# Mutations at the interface of a nanobody and a Deinococcus PqqD family protein

The site on this PqqD family protein from Deinococcus poses a problem of mixed chemistry. Its strands, loops and helical surface place nonpolar side chains beside charged groups and exposed backbone, and a binder must compensate for the water it displaces from each. The binder here is a 114-residue nanobody (VHH). All complexes are computer models, and every binding outcome is predicted from them rather than measured.

Target sequence: MTHPTEQQYTAIPSIVATDLEDELVLLDPATQQIFSLNASGRAVWLALPASETQLSQRLTEAFDVTAEQAREDVSGLLRRLTSAGLVRAG

Starting nanobody: QVQLVESGGGLVQAGGSLRLSCAASGSISDFSIMGWYRQAPGKQRELVAAITRKGYRLYADSVKGRFTLSRDNAKNTVYLQMNSLKPEDTAVYYCNVNSDENYWGQGTQVTVSS

Predicted starting complex, target first:
């Protein structure tokens, strides 16, 4: 029996990212909307494309957070980024 | 929930200056971005300037060198100093705060006469 392949997430290619080391600014040129991500959100963005598991592992390695907190943070962030049209599943 | 209070718009002659301000009330995230958009009659709303909590500033090419955006984090307030104003700067200016959610002010009219 095979296990389901975990969903991958990908940054929308047209999004302009400005890396400020402890934060990241994202601009969607089509809507001109601007977004700011904190250090952990930056780490998530820069690791795309990736699965939730891969992103959660990256956060536990880079920040002082539990695996459970990292999974919650990644899940919430991916939902917000996907809803905003900055990331897609696939 | 965030509420935005804008002030400072008005009528000014070309070459003049105005200073807009926008105070955000309520809770915003530590990594919010605040700024201004504008919309002229018959045109799409466009970004004018934005500033992060740590002070990184973005400007539209059309306003670089003439407009300066600053942010007072203690008051959650941004100020847009608009110098060397041109008739093409005439628009309704909207304050924007993008944090956990995206918030907009009601808009303030800026009119630059020739």
């Amino acid at each position: 029996m095979t296990h389901p392949t975990e969903q991958q997430y990908t940054a929308i290619p047209s999004i302009v990212a400005t890396d400020l080391e402890d934060e990241l600014v994202l601009l969607d040129p089509a809507t001109q909307q601007i977004f700011s991500l904190n250090a952990s959100g930056r780490a998530v963005w820069l690791a795309l494309p990736a699965s939730e598991t891969q992103l959660s592992q990256r956060l536990t390695e880079a920040f002082d957070v539990t695996a459970e907190q990292a999974r919650e943070d990644v899940s919430g962030l991916l939902r917000r980024l996907t809803s905003a049209g900055l990331v897609r599943a696939g | 929930q965030v509420q935005l209070v804008e002030s400072g718009g008005g009528l000014v002659q070309a070459g003049g200056s105005l200073r807009l301000s926008c105070a955000a009330s309520g809770s915003i995230s530590d990594f919010s971005i605040m700024g201004w958009y504008r919309q002229a009659p018959g045109k799409q709303r466009e970004l004018v300037a934005a500033i992060t909590r740590k002070g990184y500033r973005l400007y539209a090419d059309s306003v670089k060198g003439r407009f300066t955006l600053s942010r007072d984090n203690a008051k959650n307030t941004v100020y847009l100093q608009m110098n060397s104003l041109k008739p093409e700067d005439t628009a309704v200016y909207y304050c924007n705060v993008n944090s956990d959610e995206n918030y907009w002010g009601q808009g303030t009219q800026v009119t630059v006469s020739s």

Residues are numbered sequentially along each chain, not by an antibody scheme. Each candidate carries mutations in the nanobody and is compared with the template, the best design up to that point.

## Y56F

Y56F is predicted to be tolerated, with no clear gain, so the starting design remains the template. In CDR2, phenylalanine lies against target Leu20 and Val25 just as tyrosine does, suggesting that the ring supplies this contact and the hydroxyl adds little.

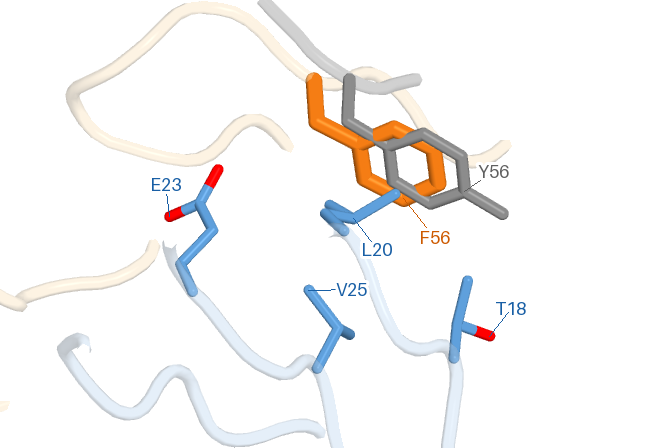
Y56F beside target Thr18, Leu20, Glu23 and Val25, with the old side chain in gray, the new one in orange and target residues in blue. These views use one predicted model apiece and draw its polar contacts as dashes; a bond that most other predictions lack is treated as absent in the text.

## S32D/Y56L

The S32D/Y56L candidate underperforms by a wide margin in silico. Binder Leu56 only grazes target Leu20 and loses Val25, while binder position 32 stays at the fringe of target Ser36. Binder Phe31 also loses its backbone hydrogen bond to Ser36, although binder Tyr37 gains contacts. Loss of the broad aromatic face is a plausible cause, but the two mutations are not separated.

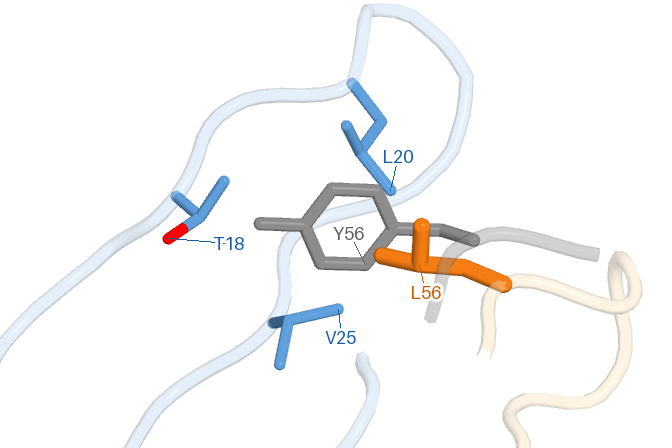
Y56L with target Thr18, Leu20 and Val25.

## I33K/D100E

I33K/D100E is predicted to impair binding severely. Ile33 in CDR1 rests across target Ile34, Phe35 and Ser36, whereas lysine keeps only Ile34, and the backbone hydrogen bond from binder Phe31 disappears. Binder position 100 hardly reaches target Arg80 with either acid. The likelier problem is therefore a charge placed over a largely nonpolar stretch of strand.

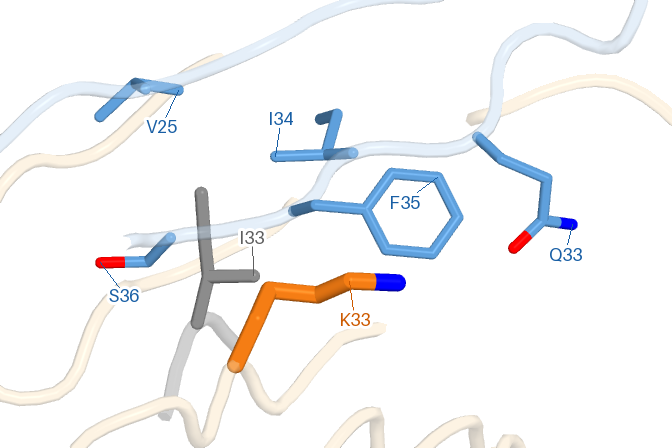
I33K with target Val25, Gln33, Ile34, Phe35 and Ser36.

## T52N/Y56I

T52N/Y56I is computed to be strongly unfavorable. Binder Asn52 still touches target Glu23 but lacks the hydrogen bond made by threonine, and binder Ile56 keeps target Leu20 while trading Val25 for Glu21. The nanobody shifts, drawing its Ile33 away from target Ile34 and Phe35. Together, the original CDR2 residues appear to help set its position.

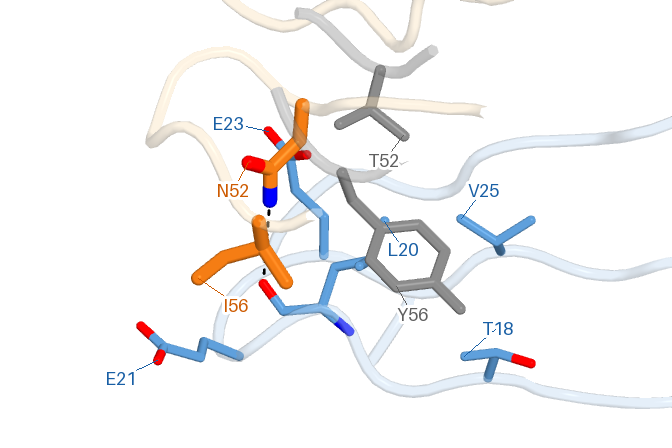
T52N/Y56I with target Thr18, Leu20, Glu21, Glu23 and Val25.

## A50I/N98L

Predicted affinity decreases sharply with A50I/N98L. Binder position 50 contacts target Ile34 as either residue. In CDR3, Leu98 stays against target Phe35 but cannot reproduce the hydrogen bond from asparagine to the Ile34 backbone, and the bond from binder Asn102 to target Gln33 is also lost. An unpaired backbone group, crowding at position 50, or both could account for the result.

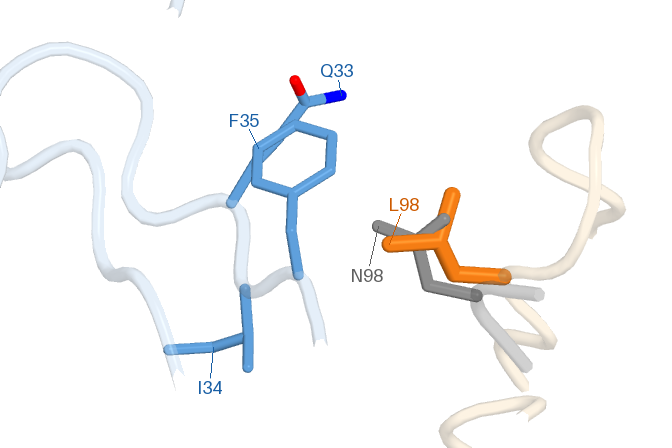
N98L with target Gln33, Ile34 and Phe35.

## K54E

K54E is predicted to be damaging. Lys54 in CDR2 forms a salt bridge with target Asp22 and lies along Glu23, while glutamate loses the bridge and scarcely meets Glu23. This single mutation suggests that the acidic target loop favors an opposing positive charge.

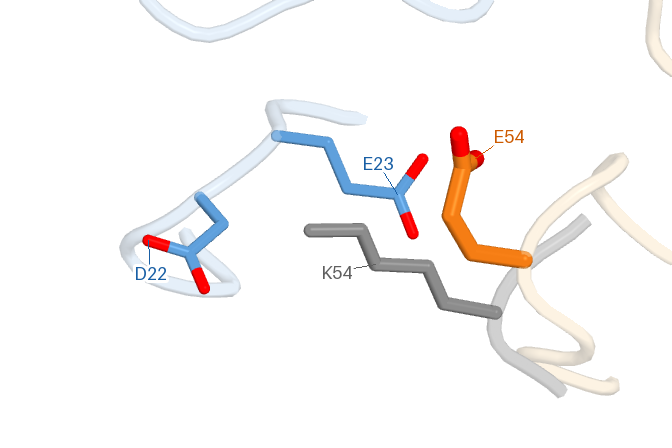
K54E with target Asp22 and Glu23.

## F31I/D100S

F31I/D100S underperforms the template in silico. Binder Phe31 contacts target Asn38 and bonds through its backbone to Ser36, while binder Asp100 brushes target Arg80. Neither replacement keeps a stable contact. More is lost at position 31, though its share of the effect is not isolated.

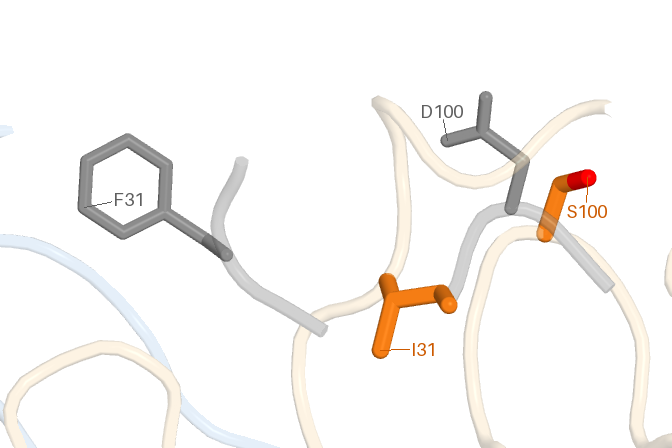
F31I/D100S with the template laid onto the candidate's pose and no target residue near enough to draw.

## I33V/N102L

I33V/N102L is predicted to improve binding and becomes the template. The smaller binder Val33 preserves the contacts with target Ile34, Phe35 and Ser36. Leu102 in CDR3 rests against target Gln33 in place of the former hydrogen bond, and Gln33 bonds to framework Tyr37 of the binder instead. Binder Phe31 loses its backbone bond to Ser36. A better fit along the strand may explain the gain, but neither mutation can be credited alone.

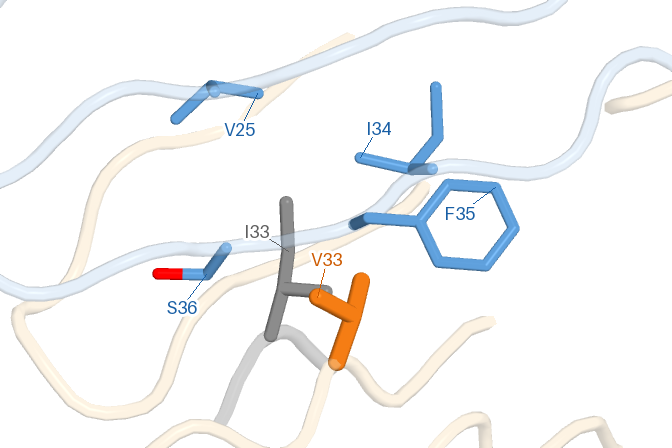
I33V with target Val25, Ile34, Phe35 and Ser36.

## T52R

T52R is predicted to be highly damaging. Binder Thr52 fits against target Glu23 and Ser36 and hydrogen-bonds to Glu23. With arginine, the complex cannot be modeled reliably, so the new contacts are unknown. The position may lack room for a long side chain, even one that complements the nearby acid.

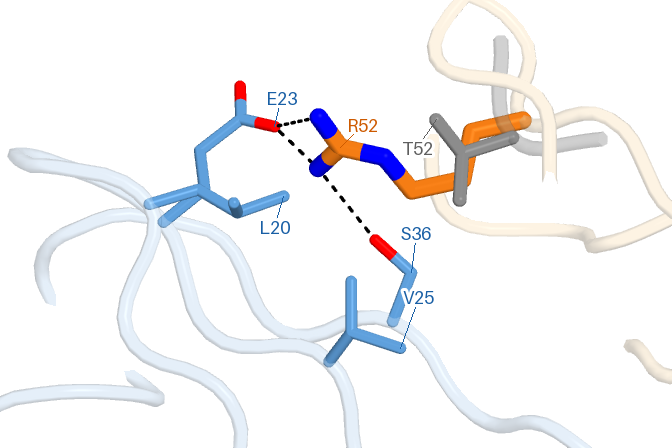
T52R with target Leu20, Glu23, Val25 and Ser36.

## I28L/K54R

I28L/K54R leaves predicted affinity essentially unchanged and is not carried forward. Binder position 28 makes no lasting target contact as either residue. Binder Arg54 retains the salt bridge to target Asp22 and the contact with Glu23, consistent with either cation serving here. Binder Leu58 loses contact with target Ile34 at no evident cost.

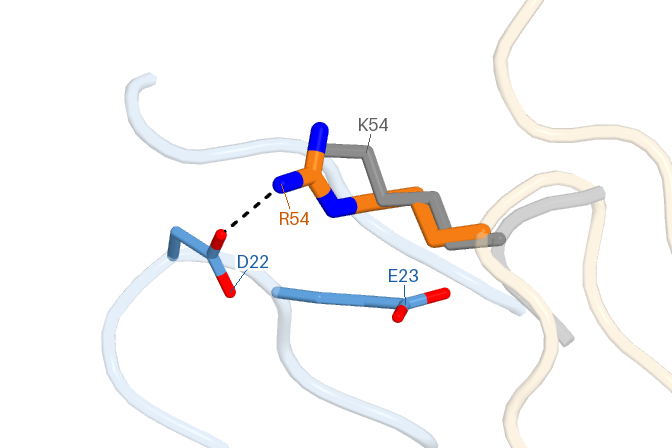
K54R with target Asp22 and Glu23.

## D100W

D100W outperforms the template in silico and replaces it. Binder Asp100 has no persistent partner, whereas tryptophan reaches from CDR3 to target Phe35 and Leu37 on the strand, Arg80, Leu81 and Ala84 on the helix, and Leu86 beyond it. The large indole ring probably helps by covering a mostly nonpolar patch that a short, charged side chain cannot use.

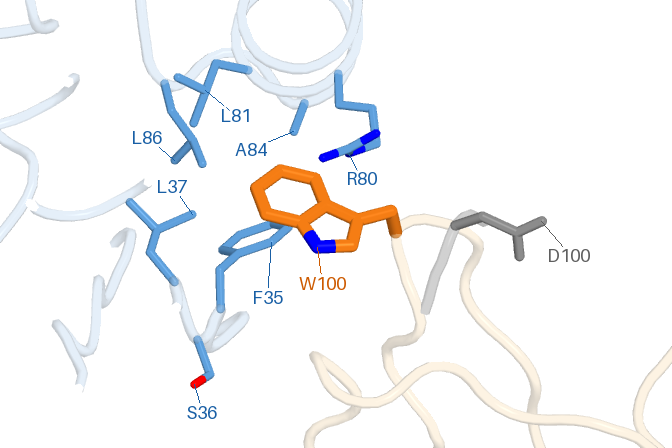
D100W with target Phe35, Leu37, Arg80, Leu81, Ala84 and Leu86.

## K54R/W100D

K54R/W100D is computed to be unfavorable. Binder Arg54 keeps the bridge to target Asp22, but Asp100 gives up the whole patch between strand and helix. A new backbone hydrogen bond from binder Ser99 to target Arg80 does not compensate. Since K54R is tolerated in an earlier candidate, removal of the tryptophan is the probable cause.

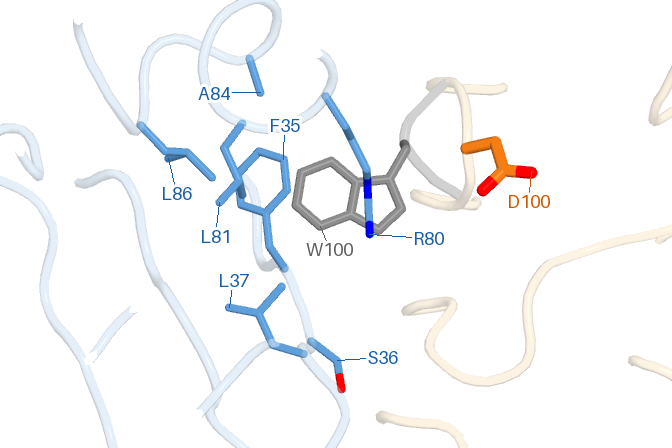
W100D with target Phe35, Leu37, Arg80, Leu81, Ala84 and Leu86.

## T52H/W100D

With T52H/W100D, predicted affinity decreases greatly. No dependable binding arrangement emerges, so new contacts cannot be assigned. The candidate removes both the binder hydroxyl that bonds to target Glu23 and the indole that covers the nonpolar patch. The loss exceeds that of K54R/W100D, suggesting that histidine, like arginine, is too bulky for position 52.

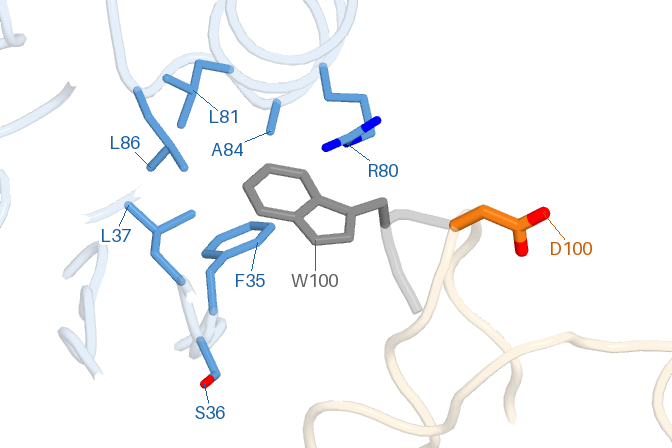
W100D with the candidate laid onto the template's pose, near target Phe35, Leu37, Arg80, Leu81, Ala84 and Leu86.

## K54H/N98K

K54H/N98K falls far below the template in silico. Binder His54 hydrogen-bonds to target Glu23 but loses the salt bridge and backbone bond to Asp22. Binder Lys98 lies against target Gln33 and Phe35 without bonding to the Ile34 backbone. Each mutation removes a specific polar interaction, and either may contribute.

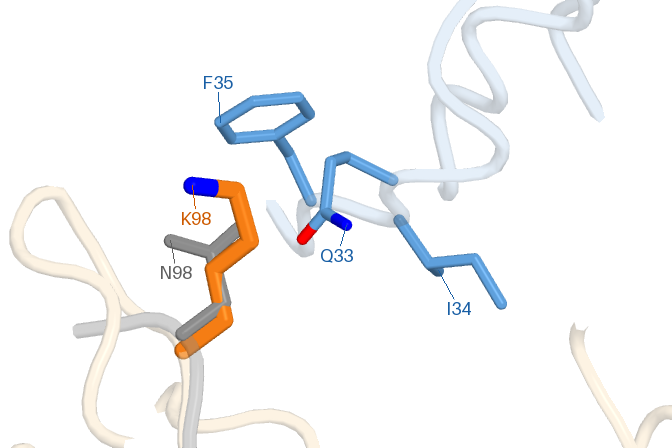
N98K with target Gln33, Ile34 and Phe35.

## K54Y/L102K

K54Y/L102K is predicted to impair binding. Binder Tyr54 touches target Glu23 but no longer engages Asp22, while binder Lys102 contacts target Gln33 as leucine does. The missing salt bridge is the more apparent explanation and agrees with the other substitutions at position 54, although a cost from Lys102 cannot be excluded.

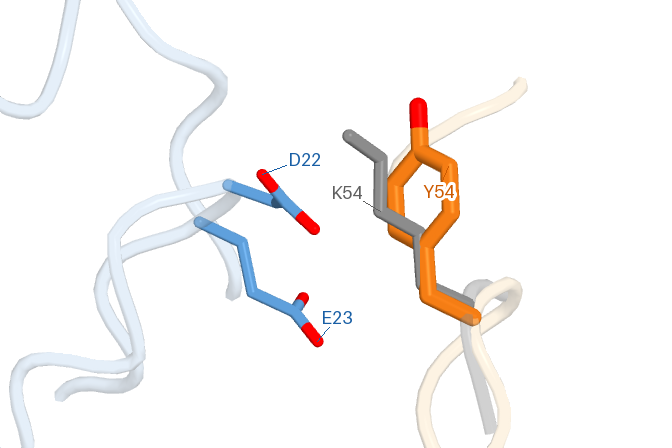
K54Y with target Asp22 and Glu23.

## Y56D/L102Q

Y56D/L102Q is computed to be very unfavorable. Binder Asp56 keeps target Leu20, loses Val25 and brings a negative charge close to Glu23. Binder Gln102 maintains contact with target Gln33, while binder Leu47 no longer rests on target Gln32. Charge repulsion combined with loss of the aromatic ring offers a likely explanation.

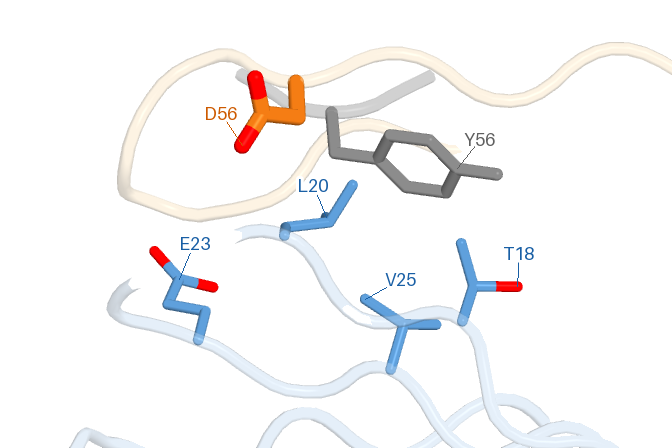
Y56D with target Thr18, Leu20, Glu23 and Val25.

## F31H/S99D

F31H/S99D is predicted to be advantageous and becomes the template. Binder His31 only skims target Ser36 and Asn38, where phenylalanine rests against Asn38, and binder position 99 has no stable target contact before or after. Binder Trp100 exchanges target Leu86 for Leu77, but this also occurs in candidates that underperform. The contacts do not explain the gain.

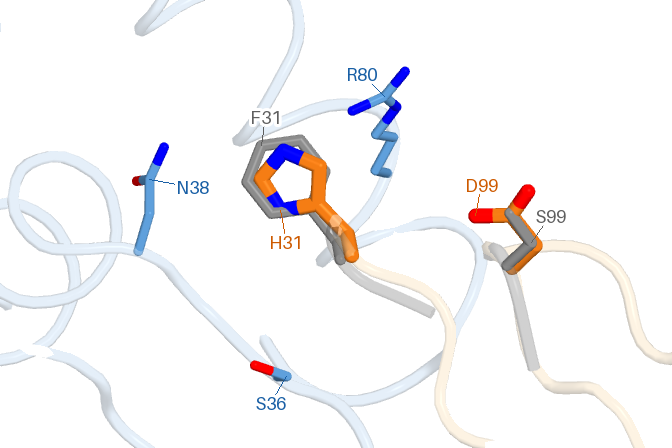
F31H/S99D with target Ser36, Asn38 and Arg80.

## L102Q

L102Q alone is predicted to be tolerated without improvement, so the template keeps leucine. Either side chain lies against target Gln33, although glutamine costs the hydrogen bond between that residue and binder Tyr37. Position 102 thus appears not to require a nonpolar residue, which further implicates Y56D in the result for Y56D/L102Q.

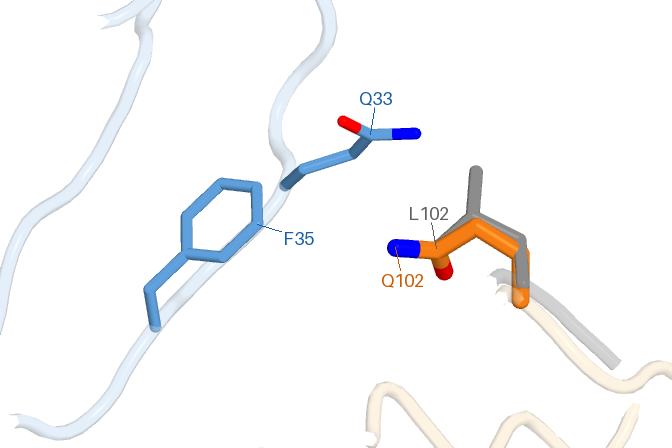
L102Q with target Gln33 and Phe35.

## F31H/I33V/S99D/D100W/N102L in combination

The best design combines I33V/N102L, D100W and F31H/S99D. It far outperforms the starting nanobody in silico, and its interface is modeled with confidence.

Final nanobody: QVQLVESGGGLVQAGGSLRLSCAASGSISDHSVMGWYRQAPGKQRELVAAITRKGYRLYADSVKGRFTLSRDNAKNTVYLQMNSLKPEDTAVYYCNVNDWELYWGQGTQVTVSS

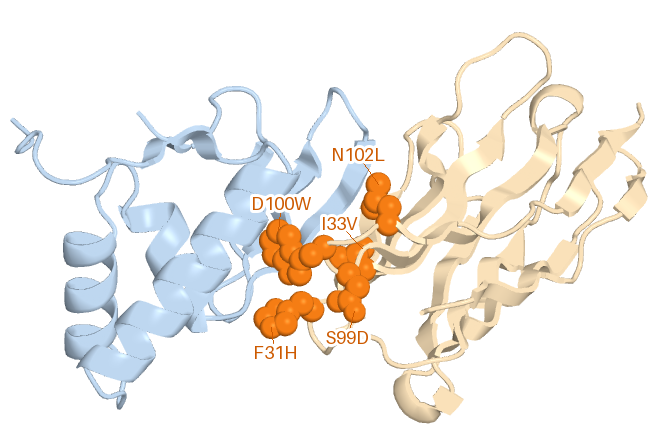
The final complex, with the target in pale blue, the binder in pale orange and the side chains that differ from the start as orange spheres.

## What the predictions favor for this target

Along the target strand from Gln32 to Ser36, the predictions favor compact nonpolar side chains together with hydrogen bonds to the backbone. Binder Val33 and Ala50 cover target Ile34, framework Tyr37 and Leu47 hold target Gln32, and binder Asn98 bonds to the Ile34 backbone. Binder position 102 accepts leucine or glutamine. Between strand and helix, a large aromatic residue is favored at binder position 100, where tryptophan provides the only predicted gain traced to a single mutation.

Around the acidic target loop, the preferred CDR2 has a small hydrogen-bond donor at position 52 for Glu23, lysine or arginine at 54 for Asp22, and tyrosine or phenylalanine at 56 for Leu20 and Val25. Binder His31 and Asp99 are favored as a pair, for reasons that remain unclear.

The predictions disfavor bulk at binder position 52, loss of the positive charge at 54 and a return to aspartate at 100. On the less direct evidence of paired mutations, they also disfavor lysine at 33, a nonaromatic residue at 56, and replacements of Asn98 that forfeit its hydrogen bond to the target backbone.